Student: The target is a DUF7738 domain-containing protein from Hafnia, possibly just one domain of it, and the binder is a 72-residue helical minibinder.

Target: MRFELIPFVGLDSLPFGMLRQDVYSVLGEPNRIIKKHRNKLAQEVWYQVGIHLFFDGDFLDEINIFSSIGMSDEKNESSFVFSQYDIFCMPPHYIYSELCQLDGAPKKTVGITILLNLGMGLYGFDNHVLNGQDNRSFALYRKESMDDIIG

Starting binder: SEEELEEQIRLVIKFAPNNPFAAYDMFQEAKENGFGPGNEAFAEFRERFKEIVEDDPEARALTPEETLEELE

Structure prediction before any mutation:
Amino acid sequence: MRFELIPFVGLDSLPFGMLRQDVYSVLGEPNRIIKKHRNKLAQEVWYQVGIHLFFDGDFLDEINIFSSIGMSDEKNESSFVFSQYDIFCMPPHYIYSELCQLDGAPKKTVGITILLNLGMGLYGFDNHVLNGQDNRSFALYRKESMDDIIG
Amino acid sequence: SEEELEEQIRLVIKFAPNNPFAAYDMFQEAKENGFGPGNEAFAEFRERFKEIVEDDPEARALTPEETLEELE
Repeated sequence: MRFELIPFVGLDSLPFGMLRQDVYSVLGEPNRIIKKHRNKLAQEVWYQVGIHLFFDGDFLDEINIFSSIGMSDEKNESSFVFSQYDIFCMPPHYIYSELCQLDGAPKKTVGITILLNLGMGLYGFDNHVLNGQDNRSFALYRKESMDDIIG
Repeated sequence: SEEELEEQIRLVIKFAPNNPFAAYDMFQEAKENGFGPGNEAFAEFRERFKEIVEDDPEARALTPEETLEELE
């Protein structure tokens, strides 16, 4: 499948606020459901498309996308495109550099870079991870999540 | 610095609460910088990492056994 990433909206076919049952009409039933625990949202996983979704109640709240199918060595065949960038098919360092520059104020941590102006989180795209392509993940956040950064 | 690393921990908790790779990397970095259970940010992070591996069999399988033992 091909998905377009739209900052603060989500994926073109899976926008934030979408009901769980409507998500199932697009993706089918999830391969795995991890129920809500304390402050951790319920998580549902579609291995074949590389999508992990987080629900607040019945509503889509966060999207994580992965380059691999579950725990396997197999790459999922989904295409995730933001603007002219094919997130997992183009060189990781190119994606990382371009998106950080576009954001203008990336917040780097060990392991994840947060792009507050794009509502994105990047894991495994920078050069400190020698072979991050198999473990790469990409998060899409709602605008409200970015507004909470100031504690 | 210690303050910078504590801020990174809080950002990982907020923005990558279910990412086992980010959790593992942050846990290792904090330990290498001498963080222990007496540091409140690290103590909270350790509990969140433990929740990730308890709730997600895939995350547990990806986490080195010695790290799983440390989270016990």

What is the site like?

Tutor: The target offers strands bearing Ile112, Ile114, Tyr123 and Tyr141, a helix with Met146 and Ile149, and loops carrying Val110, Met71 and a basic stretch from His37 to Lys40. All structures and binding outcomes here are computer predictions, not measurements.

Student: Would one expect the binder with Asn18Gly, Ala61Glu, Thr63Val and Pro64Asp to bind less well than the start?

Tutor: No, comparable binding is expected. Glycine gives up Asn18's hydrogen bond to target Lys40, and Glu61 loses alanine's contact with target Met71, while positions 63 and 64 make no lasting contact. New contacts elsewhere may compensate. The start remains the current lead.

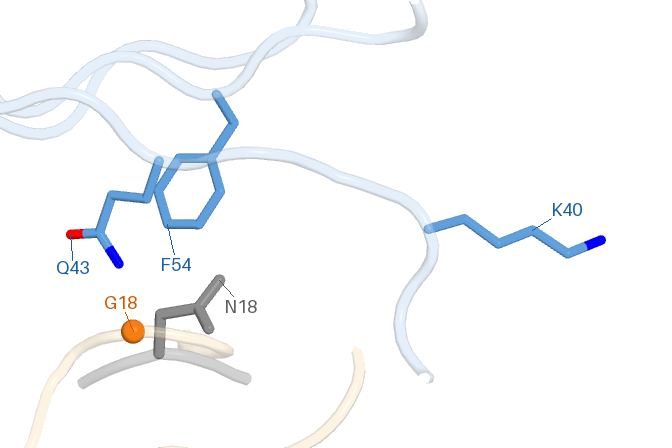
Asn18Gly near target Lys40, Gln43 and Phe54, with the old side chain gray, the new orange and target residues blue. Dashes in these pictures mark polar contacts in a single prediction; the text counts only contacts that most of the models share.

Student: How does a candidate with Leu5Ile, Phe21Gly, Ala22Ser and Thr63Ile compare in affinity?

Tutor: It is predicted to outperform the start, and becomes the current lead. Phe21 rested against target Tyr123 and Asn135; Gly21 instead hydrogen-bonds to Tyr123 through its backbone. Ser22 keeps alanine's packing on Tyr123 and adds a hydrogen bond to the target's Gly111 backbone. Small residues may let the second helix sit closer, though no mutation is isolated. Positions 5 and 63 stay off the interface.

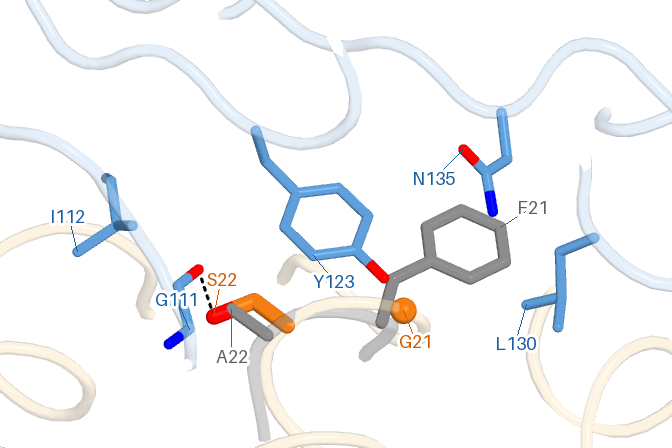
Ala22Ser and Phe21Gly near target Gly111, Tyr123 and Asn135.

Student: Can you tell me whether Met26Gln, Gln28Glu, Pro37Leu and Glu47Arg improve or worsen binding?

Tutor: They worsen predicted binding greatly, leaving no reliable placement on the target. In the lead, Met26 only grazes target Val110, Glu47 grazes target Arg38, and the other two make no lasting contact. Such slender contacts don't explain the drop.

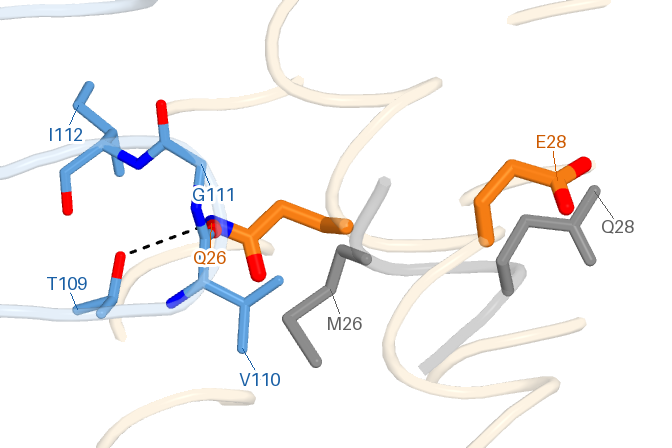
Met26Gln and Gln28Glu near target Thr109, Val110 and Gly111.

Student: Does a candidate with Phe35Leu, Glu47Arg, Asp56Phe and Glu58Asp bind more tightly than the current lead?

Tutor: Yes, it is predicted to, and all four carry forward. Asp56 merely brushed target Arg32 and Tyr47, whereas Phe56 packs against target Ile34 and His52, plausibly burying more nonpolar surface. Asp58 keeps target Met71 but loses Tyr47 and Gly70, and Leu35 makes no lasting contact. Arg47 lies near the target's like-charged Arg38, so it may simply be tolerated.

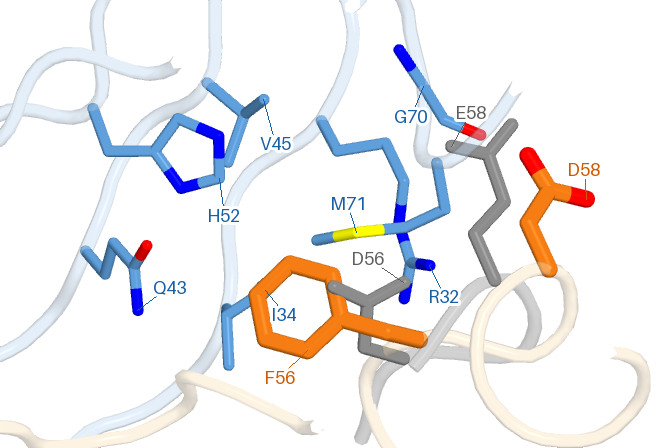
Asp56Phe and Glu58Asp near target Ile34, His52 and Met71.

Student: Would one anticipate weaker binding with Glu7Asp, Phe15Met, Tyr24Asp and Arg48Ala?

Tutor: Yes, far weaker, with no dependable modelled arrangement. In the lead, Phe15 nestles among target Ile114, Tyr141, Met146 and Ile149, its backbone hydrogen-bonding to Tyr141, and Tyr24 lies against target Leu130. Losing either ring could matter, whereas Glu7 and Arg48 have little or no contact to lose.

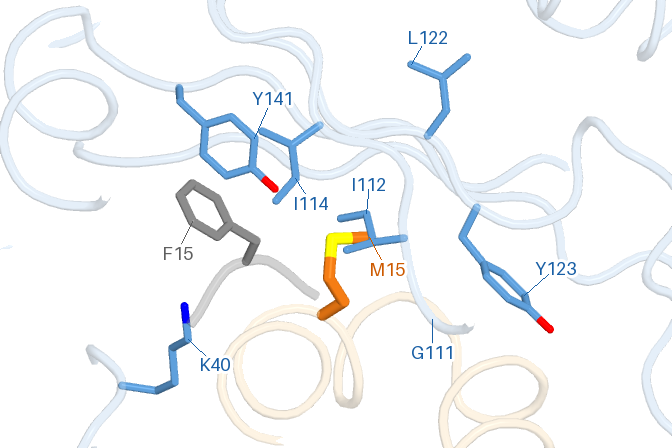
Phe15Met, overlaid on the lead's pose, near target Ile112, Ile114 and Tyr141.

Student: How does the pair Phe15Asn and Glu51Ser compare with the current lead?

Tutor: Its predicted affinity falls far short, and its position is uncertain. Asparagine is small and polar, probably a poor fit for Phe15's greasy pocket. Glu51's packing on target His37 may also be missed.

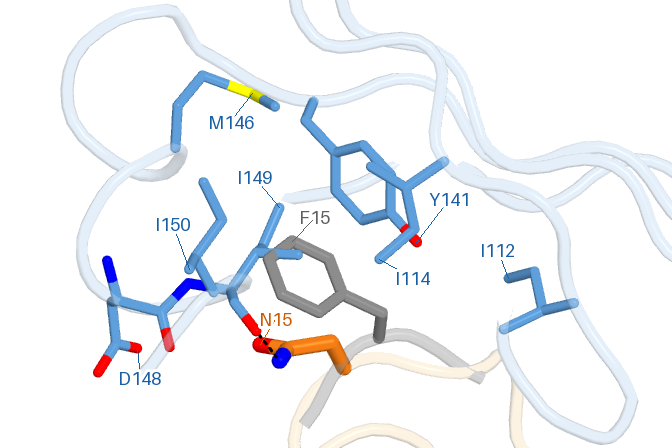
Phe15Asn near target Ile114, Tyr141, Met146 and Ile149.

Student: Do Glu7Asp, Val12Leu, Phe15Met and Arg47Phe improve or worsen binding?

Tutor: They worsen it greatly in the prediction. The binder shifts, and Met15 holds none of phenylalanine's contacts, suggesting that a flexible hydrophobic chain cannot replace the ring. Leu12 adds target Ile112 to valine's contact with Gly111, and its bulk could contribute to the shift. Asp7 and Phe47 find no steady partner.

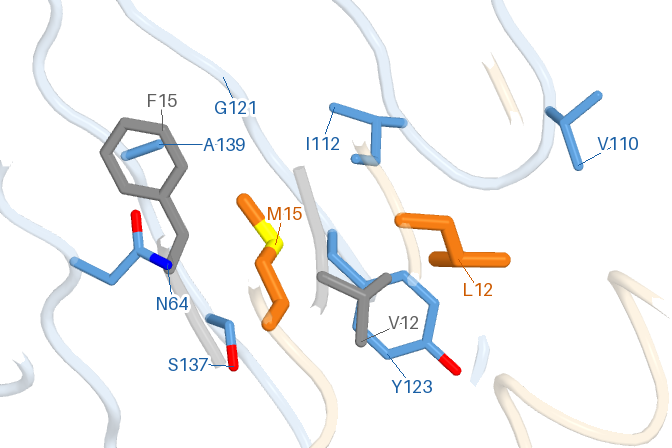
Phe15Met and Val12Leu, with the earlier binder overlaid on the new pose, near target Val110, Ile112 and Tyr123.

Student: Does the Asp25Asn and Phe56Ile candidate bind more tightly?

Tutor: No, less tightly by prediction. Asn25 still hydrogen-bonds to target Tyr123 and now to the backbone of target His128, but loses aspartate's charge and its packing on Tyr123. Ile56 leaves target Ile34 and His52 for Met71, perhaps lacking the ring's reach. Either mutation could be responsible.

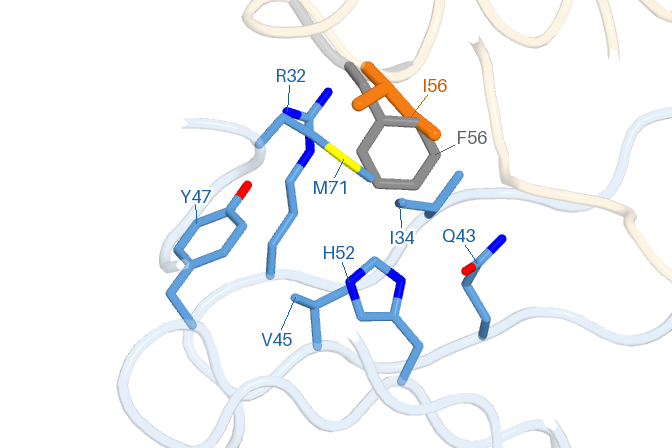
Phe56Ile near target Ile34, His52 and Met71.

Student: Would one expect Glu7Tyr, Pro17Tyr, Asn19Trp and Pro20Leu to weaken binding?

Tutor: Yes, much weaker binding is expected, with no trustworthy docking. The lead's Asn19 hydrogen-bonds to target Asn135 and Ser137 while packing on Phe66 and Tyr123, a network tryptophan probably cannot reproduce. Pro17 and Pro20 touch target Phe54 and Met71 respectively, and their rigidity may shape the turn between the first two helices.

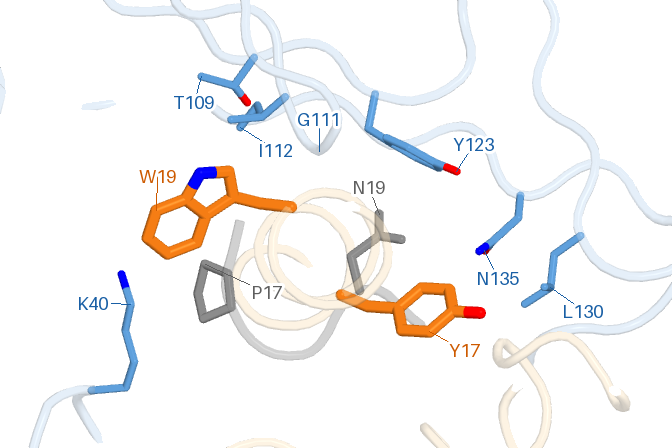
Asn19Trp and Pro17Tyr, overlaid on the lead's pose, near target Ile112, Tyr123 and Asn135.

Student: How does the affinity compare with Glu7Asp, Phe15Gln, Asn19Gln and Pro20Asn?

Tutor: It is computed to fall far below the lead's, again without a settled placement. Gln19 keeps an amide, but its extra length may misalign the hydrogen bonds. With Phe15's ring and Pro20 also gone, the causes cannot be separated.

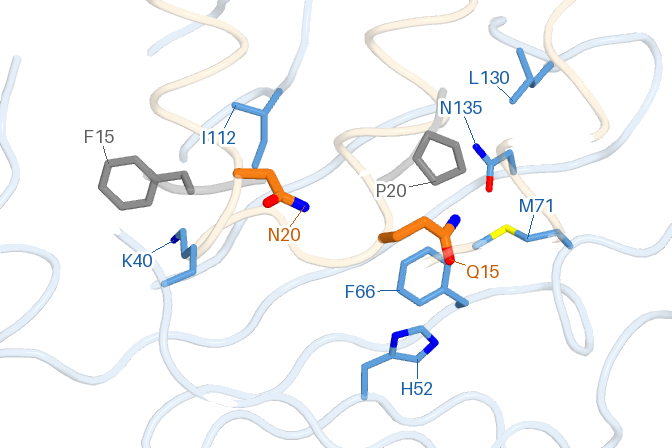
Phe15Gln and Pro20Asn, overlaid on the lead's pose, near target Phe66, Met71 and Ile112.

Student: Can you tell me whether Met26Thr and Glu29Ala help or hurt?

Tutor: They improve predicted binding, making this the current lead. Met26 only skimmed target Val110 and Gly111, while Thr26 packs against Val110. Ala29 retains glutamate's contact with that valine without placing a charge beside it. Compact side chains seem to suit this nonpolar spot, though the pair shares the credit.

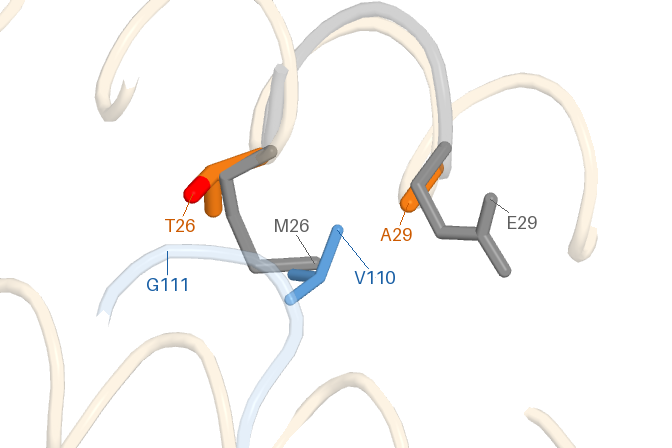
Met26Thr and Glu29Ala beside target Val110 and Gly111.

Student: Does a candidate with Ala16Tyr, Asp55Ala, Phe56Ser and Pro57Thr bind more tightly?

Tutor: No, it is modelled to bind far less tightly. Ala16 packed on target Ile112 and made a backbone hydrogen bond to Lys40; tyrosine loses both, perhaps through crowding. Ala55 keeps a backbone bond to target Arg32 but loses aspartate's contacts with Ile34 and His37. Ser56 surrenders the ring's packing, and Thr57 loses a faint touch on Arg32.

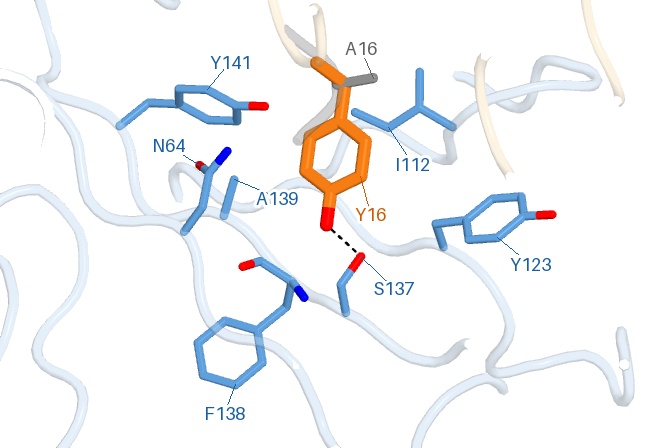
Ala16Tyr near target Asn64, Ile112 and Tyr141.

Student: Would one anticipate poorer binding from Phe15Met, Pro17Glu, Glu44Ala and Arg47Glu?

Tutor: Yes, far poorer, and no credible complex is predicted. Besides Phe15, this replaces Pro17, which in the current lead sits against target Asn64, Phe66, Ser137 and Ala139. Alanine also cannot supply Glu44's salt bridge to target Arg38 or its hydrogen bond to Asn39. Any relief of repulsion from Arg47Glu seems insufficient.

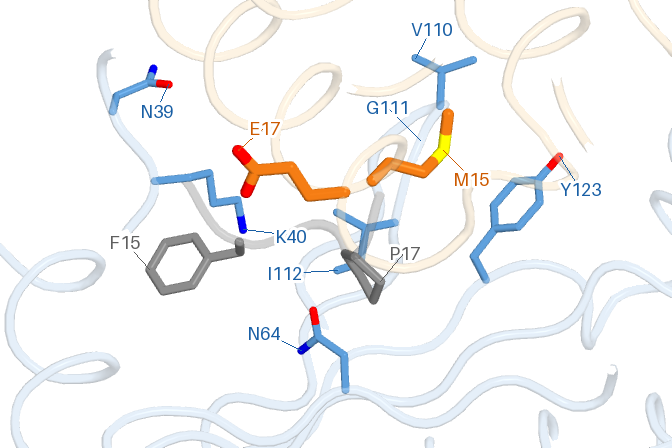
Phe15Met and Pro17Glu, overlaid on the lead's pose, near target Lys40, Asn64 and Ile112.

Student: How does Pro37Leu with Phe56Asp compare with the current lead?

Tutor: It falls well short in predicted affinity. Asp56 keeps target Ile34 but loses His52 and Met71, the binder shifts, and Phe15 loses its packing on target Tyr141. That fits a useful ring at 56, although earlier leads managed with aspartate. Position 37 makes no lasting contact, yet both candidates with leucine there fare badly, so the proline may support the binder's fold.

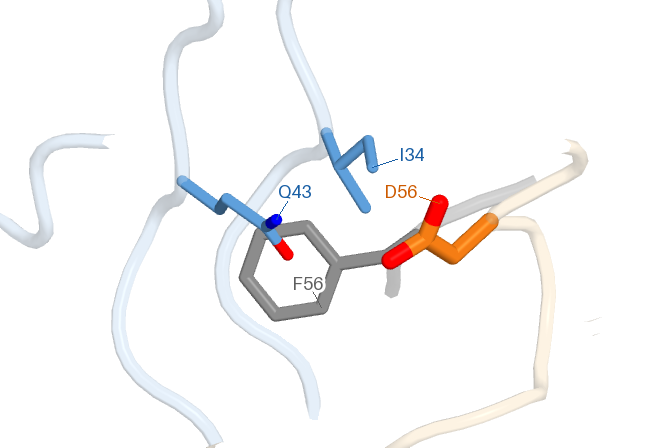
Phe56Asp, with the earlier binder overlaid on the new pose, near target Ile34 and Gln43.

Student: Do Ile13Leu, Lys14Asn, Glu51Arg and Leu62Val improve or worsen binding?

Tutor: Neither; the prediction looks neutral, and the lead stays. Leu13 loses isoleucine's contact with target Asn39, and Asn14 loses lysine's salt bridge to target Asp148. Arg51 still packs on target His37 despite the reversed charge. Val62 keeps leucine's contacts with target Asn131 and Gln133 and adds Leu130. These positions appear forgiving, unless gains and losses cancel.

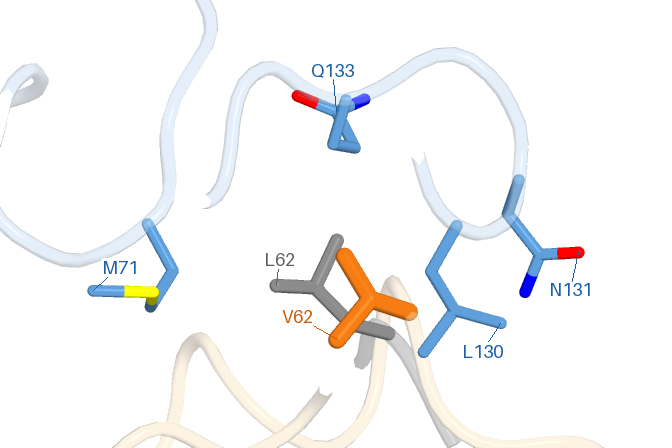
Leu62Val near target Leu130, Asn131 and Gln133.

Student: Does a candidate with Leu11Ala, Pro20Ser, Glu44Ile and Leu62Lys bind more tightly?

Tutor: No, far less tightly by prediction, with no convincing placement. Leu11 lies against target Lys107, Thr109, Ile114 and Ile149, a patch alanine is probably too short to cover. Glu44's salt bridge, Pro20's rigidity and Leu62's nonpolar side chain go too, so the blame is uncertain.

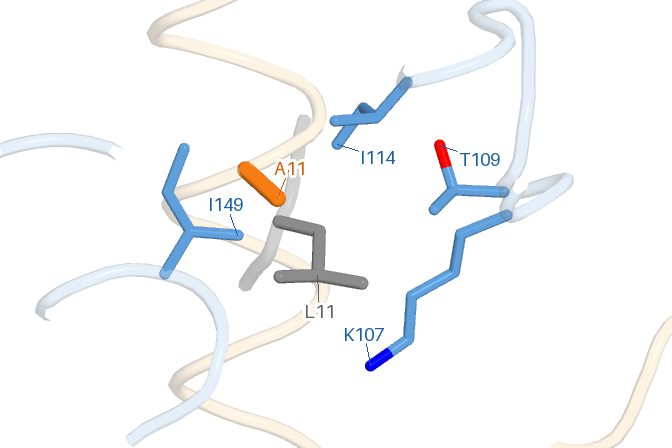
Leu11Ala near target Lys107, Thr109, Ile114 and Ile149.

Student: Would one expect Lys14Leu, Asn18His, Asp25Asn and Pro57Arg to weaken binding?

Tutor: Yes, much weaker binding is expected. Asn25 loses aspartate's hydrogen bond to target Tyr123, His18 trades several faint contacts for packing on target Phe54, and Arg57 finds no partner. Leu14 loses the salt bridge to target Asp148, though an earlier candidate tolerated that loss. Binder Pro17 also slips off target Phe66 and Ala139, suggesting a disturbed central loop.

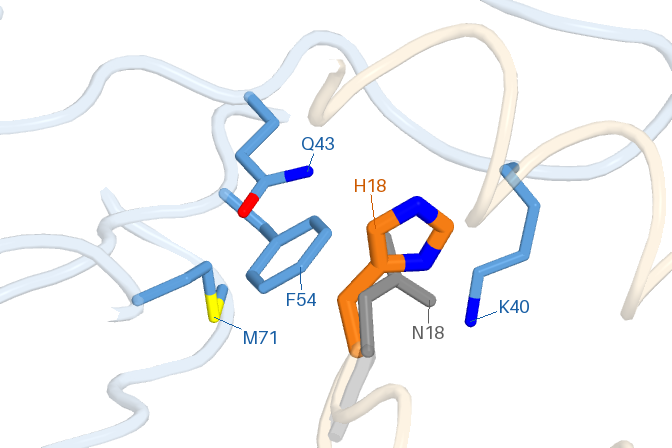
Asn18His near target Lys40, Gln43 and Phe54.

Student: Which design comes out best overall?

Tutor: The one that adds Met26Thr and Glu29Ala to Leu5Ile, Phe21Gly, Ala22Ser, Thr63Ile, Phe35Leu, Glu47Arg, Asp56Phe and Glu58Asp. It is predicted to bind far better than the start, with a confidently modelled interface.

Final binder: SEEEIEEQIRLVIKFAPNNPGSAYDTFQAAKENGLGPGNEAFAEFRRRFKEIVEDFPDARALIPEETLEELE

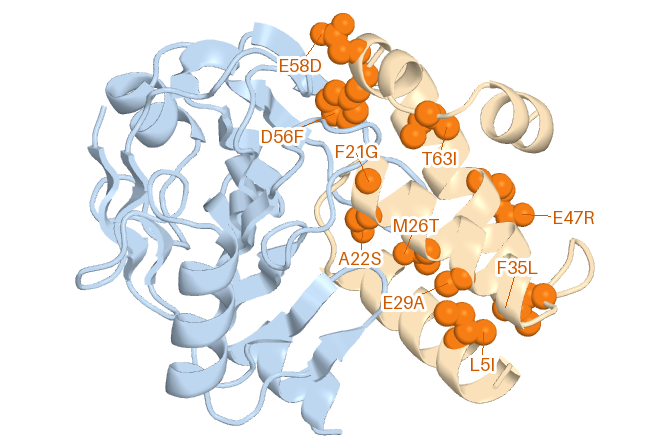
The final complex, target pale blue and binder pale orange, with side chains that differ from the start as orange spheres.

Student: What does this target want from a binder?

Tutor: The predictions favor Phe15 and Leu11 on the target's hydrophobic patch around Ile114 and Ile149, followed by a compact turn of Ala16, Pro17, Asn19 and Pro20, with Asn19 supplying hydrogen bonds. They favor small residues at binder positions 21 and 22 and aspartate at 25 against target Tyr123, and short, uncharged side chains at 26 and 29 against target Val110. Further along, they favor binder Glu44 beside target Arg38, Asp55 beside target His37, and an aromatic ring at 56 on target Ile34 and His52.

Since the mutations come in groups, each preference is an inference. The predictions argue most consistently against replacing Phe15, even with methionine, and also against crowding the turn, neutralizing Asp25, shrinking Phe56 or putting leucine in place of Pro37.